Student: What surface does the binder cover on this target, the beta subunit of a Psychrobacter aromatic-ring-hydroxylating dioxygenase?

The target sequence is MSNDIYVSVSAFIDYENDLLDAKQYDQWLPLWQADGVYVVPIDTSDDDYVSRLNYAYDDADMRRMRVARLMSGESVSVESNGGTIRLTSRLRVNETENNIIEARCALLINESRLGVLKQYVANIDYKLVPNGDSFVIKQKVVKLINAEDYLRTISYIL

The starting minibinder is QIIFDLNTAKEFKEFAEEFREEFKEEFKELEENGDKEELQEFFEMYDSIFYLINAMYIRNVIER

Modelled complex:
């Protein structure tokens, strides 16, 4: 029973990662609940993201804008023709009473560009809502371990 | 103007949100009417502004 939810959440996260590594952003956008929020915090010391500045705090319009930015870079620059591989590990799943499933995992993204590998390393917190046989994303919080290092604007979807 | 007066998380968030709303409106116009070069310039301007805002937030709010 709880093992079934763990397997389903694991498959959903793997599917999101498959879409992002394949640059299938038109299939990534519908994974979101309409009022869902994509968050990349600057301050990772607490979870009050609403009252703080974040690298990303994207509603649906901002998620579309981020996708448009990624797609424009893909068509203009050969450097963005590299690839990414996303690895997630140490998944923990907690069902809540309000039909929200909380999940957390570690994330490692390796990006290749012009022969240079760059890594993004984070802890991810998800809030998922069951939707048919799958889920939609109510919140995804990507807590980069170097969030306070004066990072450039993060255009990637993590 | 104004960015030099920012000292609290609330002030930075409110300042950033004003810019985000303006950029959403401009993006919608460029989505319909802009060419590829105009869209690139828009994203470069967006990135530059938010790099500065985020850097000042770290210095003035997180590291102070």
């Amino acid at each position: 029973m709880s093992n079934d939810i763990y397997v389903s959440v694991s498959a959903f996260i793997d599917y999101e990662n498959d879409l992002l590594d394949a640059k299938q952003y038109d299939q990534w956008l519908p994974l979101w609940q309409a009022d869902g929020v994509y968050v990349v915090p600057i301050d990772t010391s607490d979870d009050d993201y609403v009252s703080r500045l974040n690298y990303a705090y994207d509603d649906a319009d901002m998620r579309r804008m981020r996708v448009a930015r990624l797609m424009s870079g893909e068509s203009v620059s050969v450097e963005s023709n590299g690839g990414t591989i996303r690895l997630t590990s140490r998944l923990r799943v907690n069902e809540t009473e309000n039909n929200i499933i909380e999940a957390r995992c570690a994330l490692l993204i390796n990006e290749s560009r012009l022969g240079v590998l760059k890594q993004y390393v984070a802890n991810i917190d998800y809030k998922l809502v069951p939707n048919g046989d799958s889920f939609v994303i109510k919140q995804k919080v990507v807590k980069l371990i170097n969030a306070e290092d004066y990072l450039r604007t993060i255009s990637y979807i993590l | 103007q104004i960015i030099f007066d920012l000292n609290t998380a609330k002030e930075f968030k409110e300042f950033a949100e004003e810019f985000r709303e303006e950029f959403k409106e401009e993006f919608k116009e460029l989505e319909e009417n802009g060419d590829k070069e105009e869209l690139q310039e828009f994203f470069e301007m967006y990135d530059s502004i938010f790099y500065l805002i985020n850097a000042m937030y770290i210095r003035n709010v997180i590291e102070r």

Tutor: Its two helices cover the target's helical stretch from D61 to R69, a neighboring patch including I42, L53 and Y55, and the region around Y150 and L151. All structures and binding outcomes here come from computation, with nothing measured.

Student: What does Y51→L + I58→M do to the binder?

Tutor: This candidate is predicted to bind more weakly. Both positions are on the second helix. L51 keeps the target's R152 but loses L151, while M58 trades the target's I42 and Y150 for L151. The flexible methionine may fit less well than branched isoleucine, though either substitution could be responsible.

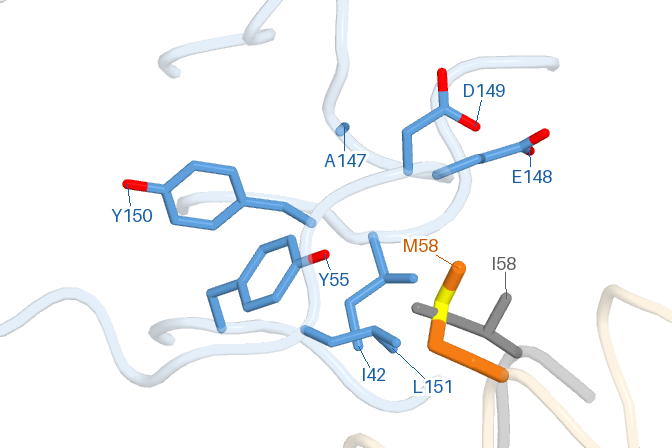
Binder I58→M near the target's I42, E148, Y150 and L151, with the old side chain gray, the new one orange and target residues blue. In every panel, a dashed line is a polar contact in that particular model; only those that persist from model to model count as bonds in the text.

Student: And Y46→F + Y51→A?

Tutor: Predicted binding is improved, and this becomes the baseline. F46 rests against the target's M62 and M65 as the tyrosine does, and shedding a hydroxyl plausibly suits those nonpolar side chains. A51 gives up R152 and only grazes L151, so the large ring seems dispensable. No new contact explains the gain.

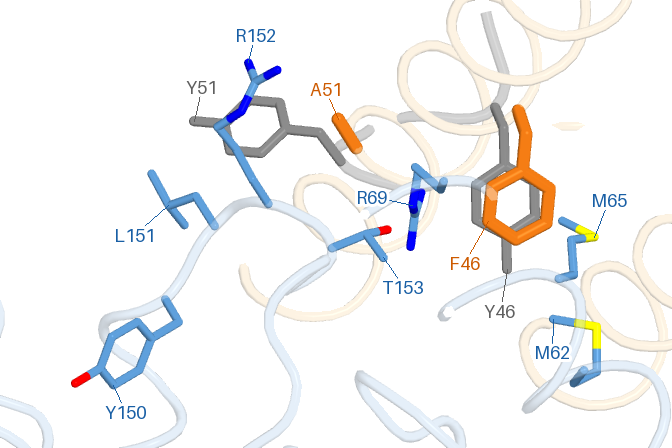
Binder Y46→F + Y51→A with the target's M62, M65, L151 and R152.

Student: What about F27→M + F43→Y?

Tutor: The modelled interaction gets much weaker. The baseline's F27, on the first helix, covers the target's R64, M65 and A68, but methionine reaches only M65. Opposite it on the second helix, Y43 keeps the target's R69 and loses A68. Uncovering that small nonpolar residue may be costly.

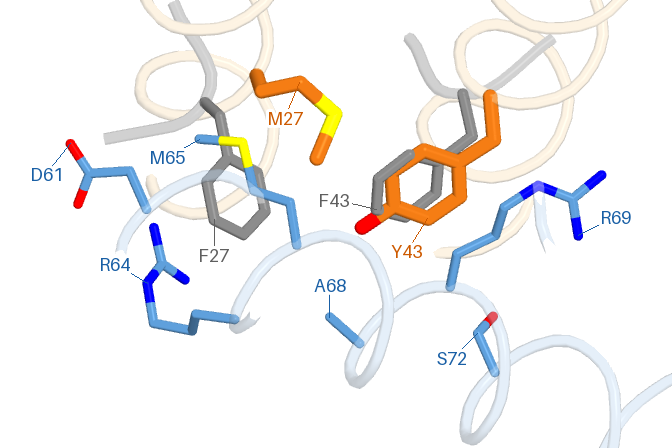
Binder F27→M + F43→Y with the target's R64, M65, A68 and R69.

Student: How does F27→Y + E31→Q fare?

Tutor: It is a poorer predicted binder. Y27 holds the target's M65 and A68 but not R64, and uncharged Q31 loses the glutamate's salt bridge to that same arginine. The binder's K28 also loses its bridge to the target's D61, suggesting that charge pairing matters along this helix.

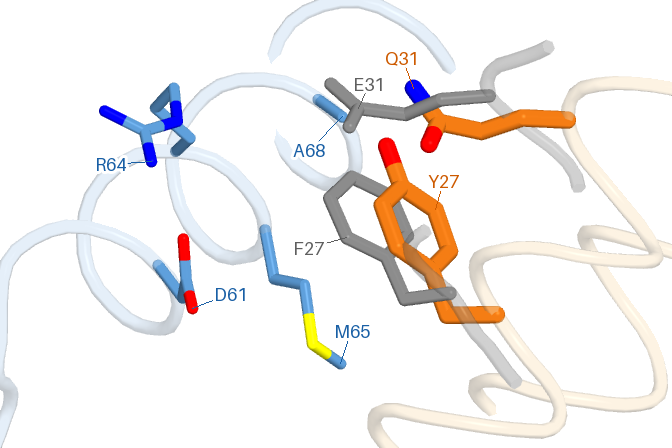
Binder F27→Y + E31→Q with the target's D61, R64, M65 and A68.

Student: What happens with K13→V + N54→T?

Tutor: The pair is predicted to be beneficial and joins the baseline. V13 stays against the target's S51 and R52, without lysine's hydrogen bond to the V50 backbone. T54 keeps the target's Y55 and releases I42. Meanwhile the binder's F50 meets the target's L53, its Y57 hydrogen-bonds to the L53 backbone, and its A55 meets Y150. The compact side chains may let the second helix settle more closely.

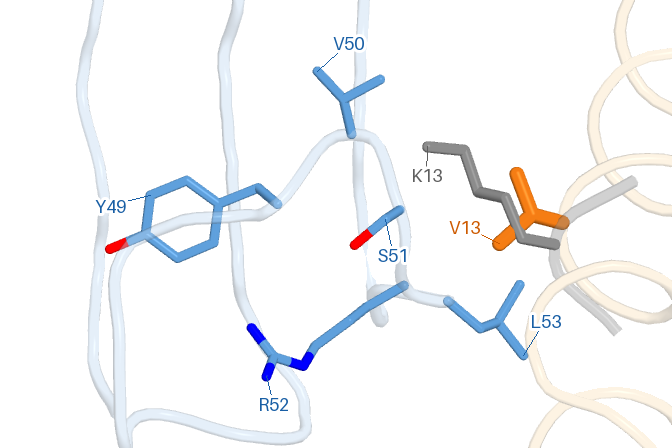
Binder K13→V beside the target's V50, S51 and R52.

Student: And K24→H + T54→N?

Tutor: Predicted binding is reduced. The binder's K24 forms a salt bridge with the target's D59 and lies along D61 and M62, whereas shorter, mostly neutral histidine retains only D61. The restored asparagine swaps the target's Y55 for I42. Either loss could contribute.

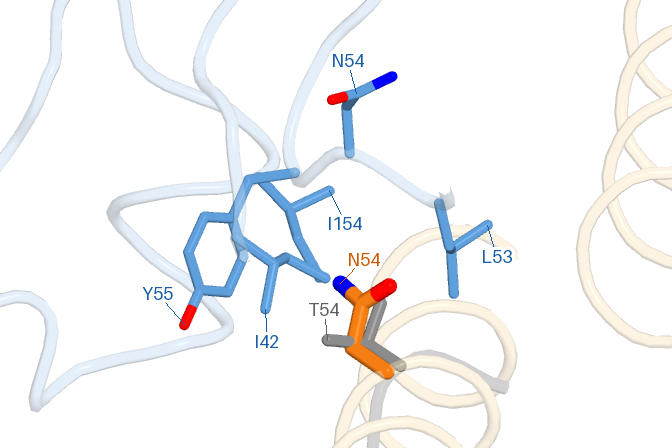
Binder T54→N among the target's I42, L53 and Y55.

Student: What does F42→I + I53→P give?

Tutor: A far poorer predicted binder, with no reliable placement on the target. In the baseline, F42 touches the target's M65 and I53 just brushes L53. Proline lacks a backbone amide hydrogen and may disrupt the second helix, although losing the ring could matter too.

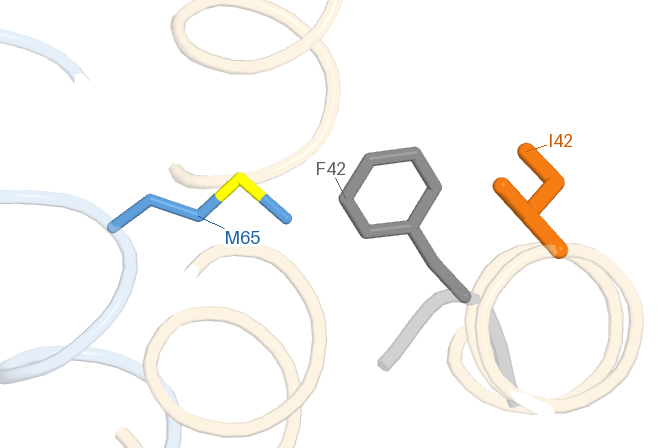
Binder F42→I near the target's M65, overlaid on the baseline pose.

Student: How about A16→L + K24→R?

Tutor: The modelled interaction gets weaker. On the first helix, A16 only skims the target's L53, while leucine reaches I154. R24 bridges to both of the target's D59 and D61. However, the binder shifts, and its F46 leaves the target's M62. The extra bulk may gain local contacts at the expense of overall fit.

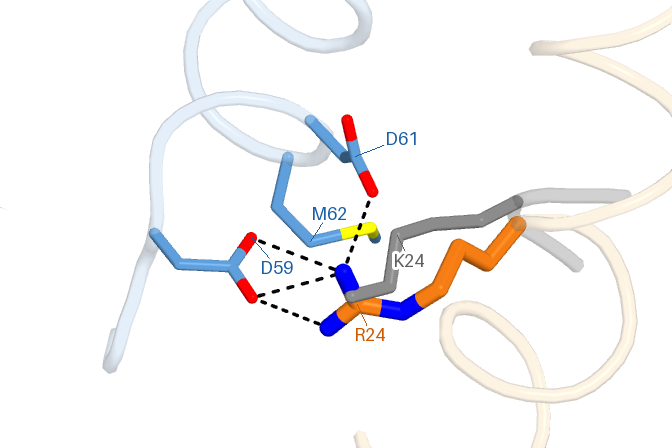
Binder K24→R with the target's D59, D61 and M62.

Student: And T54→L + Y57→W?

Tutor: This is predicted to be strongly deleterious. L54 adds the target's L53 and I154 to Y55. W57 still touches L53, but loses tyrosine's contact with the target's I42 and its hydrogen bond to the L53 backbone. Larger hydrophobic groups apparently do not compensate.

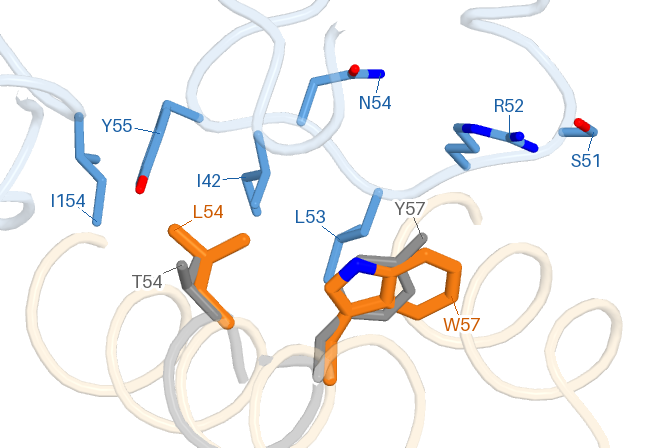
Binder T54→L + Y57→W with the target's I42, L53, Y55 and I154.

Student: What about F23→Y + Y57→V?

Tutor: Predicted binding is greatly reduced. On the first helix, F23's marginal contact with the target's M65 disappears with tyrosine. V57 keeps the target's L53, but loses I42 and has no hydroxyl for the hydrogen bond. The binder's F50 also leaves L53, so this patch probably loosens.

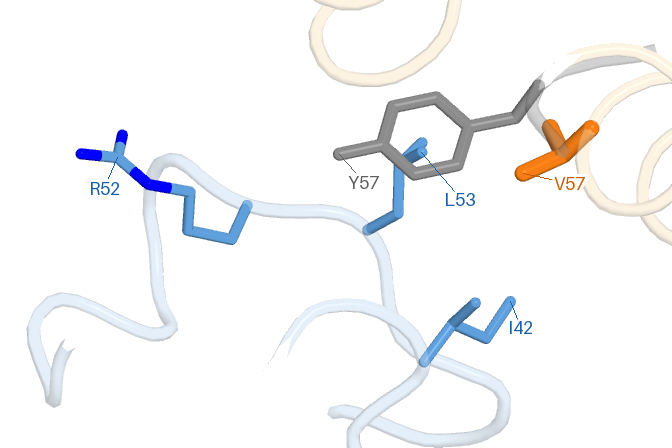
Binder Y57→V with the target's I42, R52 and L53.

Student: How does R20→E + Y57→P turn out?

Tutor: It is predicted to bind far more weakly, and its position is uncertain. The baseline's R20 lies against the target's M62, where glutamate would bring negative charge toward an already acidic area. Proline removes the tyrosine ring and may also distort the second helix.

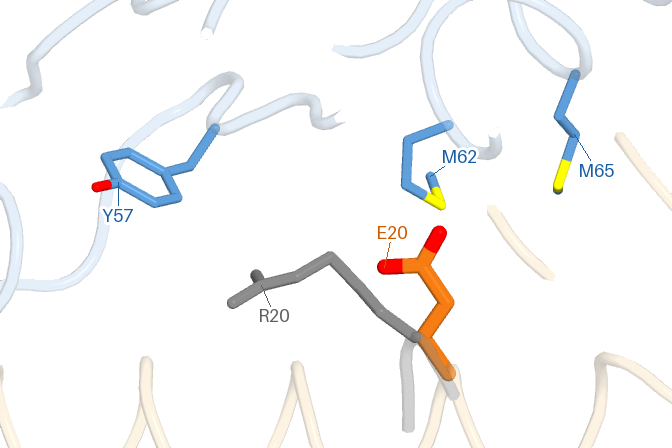
Binder R20→E near the target's Y57, M62 and M65, overlaid on the baseline pose.

Student: And A16→L + Y57→L?

Tutor: The modelled interaction weakens sharply. Here L16 merely brushes the target's L53, as alanine does, and L57 makes no lasting contact, giving up both I42 and L53. The repeated losses point to the binder's Y57 as important, though it is never substituted alone.

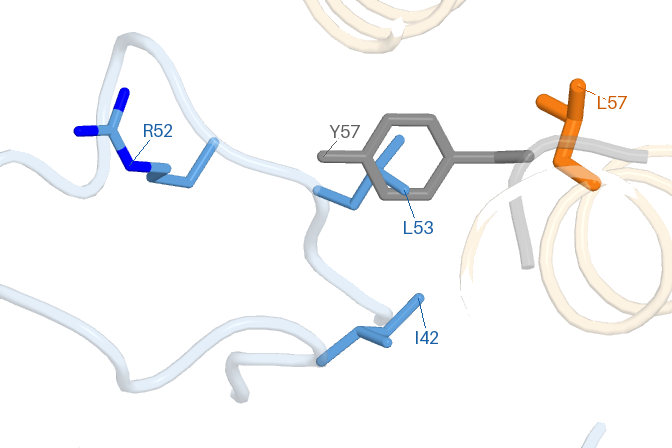
Binder Y57→L with the target's I42, R52 and L53.

Student: What comes of D47→G + A55→V?

Tutor: Predicted binding is much reduced, and no dependable arrangement emerges. Glycine removes the binder's salt bridge to the target's R69 and tends to destabilize helices. Valine might crowd the target's Y150, which alanine already touches.

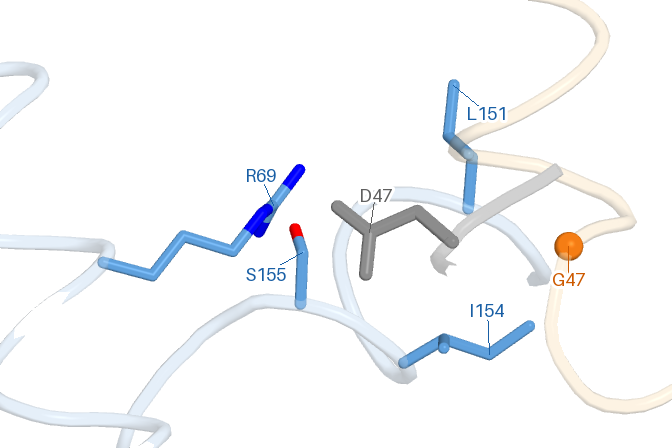
Binder D47→G near the target's R69, L151 and I154.

Student: What about V13→Q + F43→Y?

Tutor: The candidate is predicted to bind more weakly. Q13 keeps the target's S51 and R52 and regains the V50 backbone hydrogen bond. Y43 retains the target's A68 and R69 but loses M65, and the binder's Y57 loses its hydrogen bond. A hydroxyl at position 43 may sit poorly on this largely nonpolar patch.

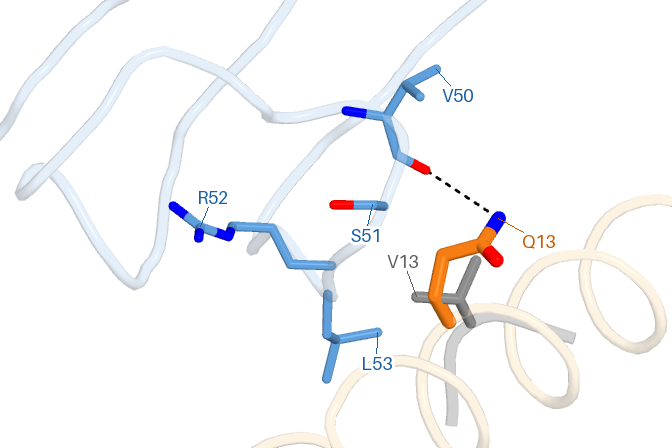
Binder V13→Q with the target's V50, S51 and R52.

Student: And E31→Y + K36→L?

Tutor: These are predicted to be highly deleterious. Y31 exchanges the salt bridge with the target's R64 for contact with A68, and the binder shifts. Position 36, on the second helix, has no consistent target contact either way. The lost bridge is the likelier cause, although leucine could affect the binder's own fold.

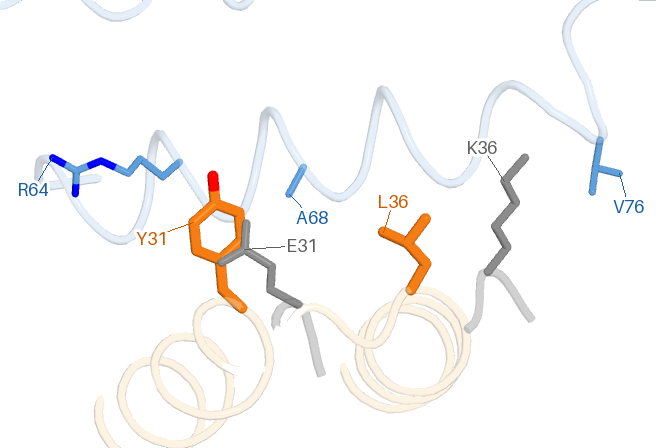
Binder E31→Y + K36→L with the target's R64, A68 and V76.

Student: How does F27→E + A51→R do?

Tutor: It is a much poorer predicted binder, lacking any trustworthy docked position. Both substitutions put charge where the baseline makes nonpolar contacts: F27 with the target's M65 and A68, and A51 with L151. Burying those charges would probably be costly.

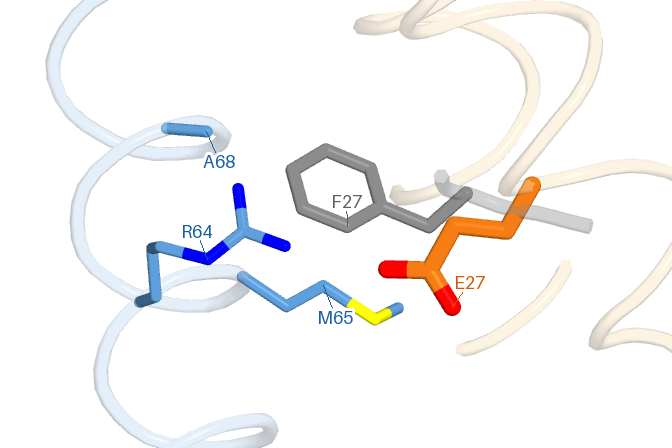
Binder F27→E near the target's R64, M65 and A68, overlaid on the baseline pose.

Student: And R20→L + F43→Y?

Tutor: The modelled interaction becomes far weaker, with the placement unresolved. Leucine replaces the long, charged side chain beside the target's M62, and tyrosine again adds a hydroxyl near M65, A68 and R69. Without dependable contacts, the cause remains unclear.

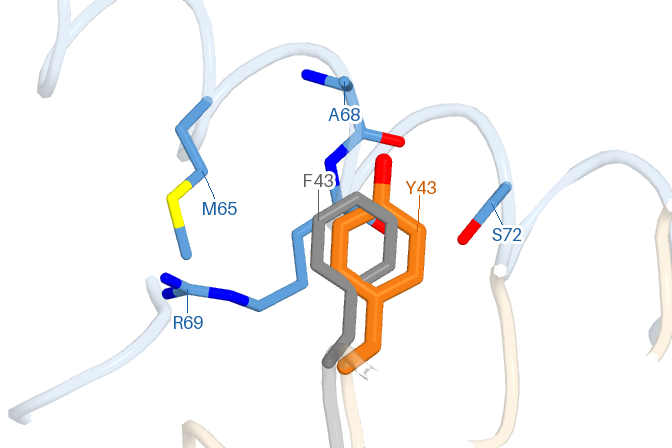
Binder F43→Y near the target's M65, A68 and R69, overlaid on the baseline pose.

Student: What does R20→K + A51→V do?

Tutor: This candidate is predicted to bind more tightly and becomes the baseline. K20 preserves the positive charge and the contact with the target's M62. V51 keeps the target's L151 and adds I154, perhaps filling space that alanine leaves empty, though its effect cannot be separated from lysine's.

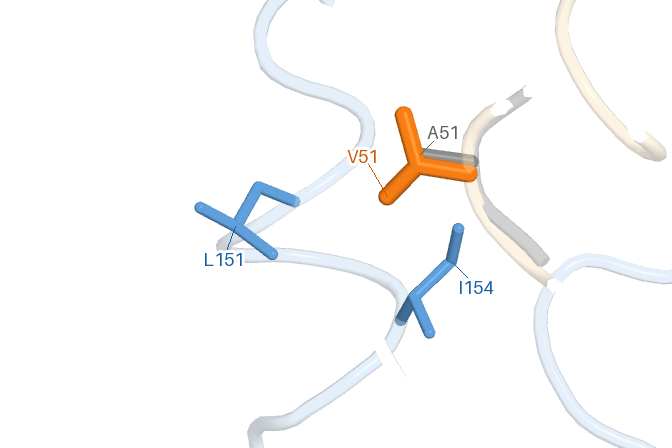
Binder A51→V with the target's L151 and I154.

Student: Which design comes out best?

Tutor: That one, a far better predicted binder than the start, with a confidently modelled interface. It carries K13→V + R20→K + Y46→F + Y51→V + N54→T.

Its sequence is QIIFDLNTAKEFVEFAEEFKEEFKEEFKELEENGDKEELQEFFEMFDSIFVLITAMYIRNVIER

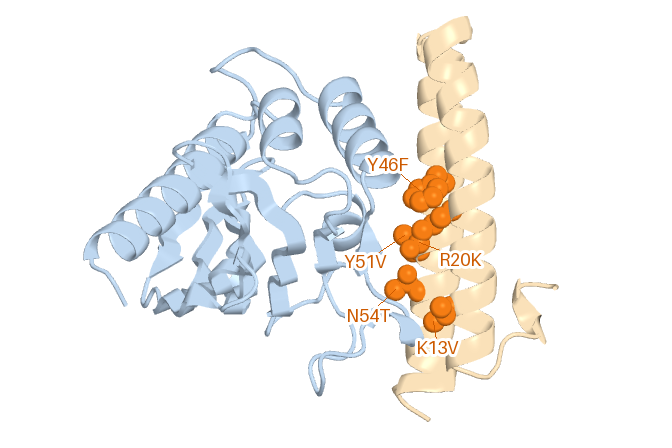
The final complex, with the target pale blue, the binder pale orange and side chains that differ from the start as orange spheres.

Student: So what does this target want from a binder?

Tutor: The predictions favor phenylalanines at binder positions 27, 42, 43 and 46, covering the target's M62, M65 and A68. Around them they favor complementary charges: the binder's K24 with the target's D59, K28 with D61, E31 with R64, and D47 with R69. A long, positive side chain suits position 20.

On the neighboring patch, they favor the binder's Y57 against the target's I42 and L53, with its hydrogen bond, supported by F50 and I58. Compact residues suit the rest: V13 by the target's R52, V51 by L151 and I154, T54 by Y55, and A55 by Y150.

Since the substitutions come in pairs, individual roles remain inferences. Still, the predictions argue against replacing the binder's Y57 or F27, putting tyrosine at 43 or leucine at 16, breaking the salt bridges, burying charge, and placing proline or glycine within the second helix.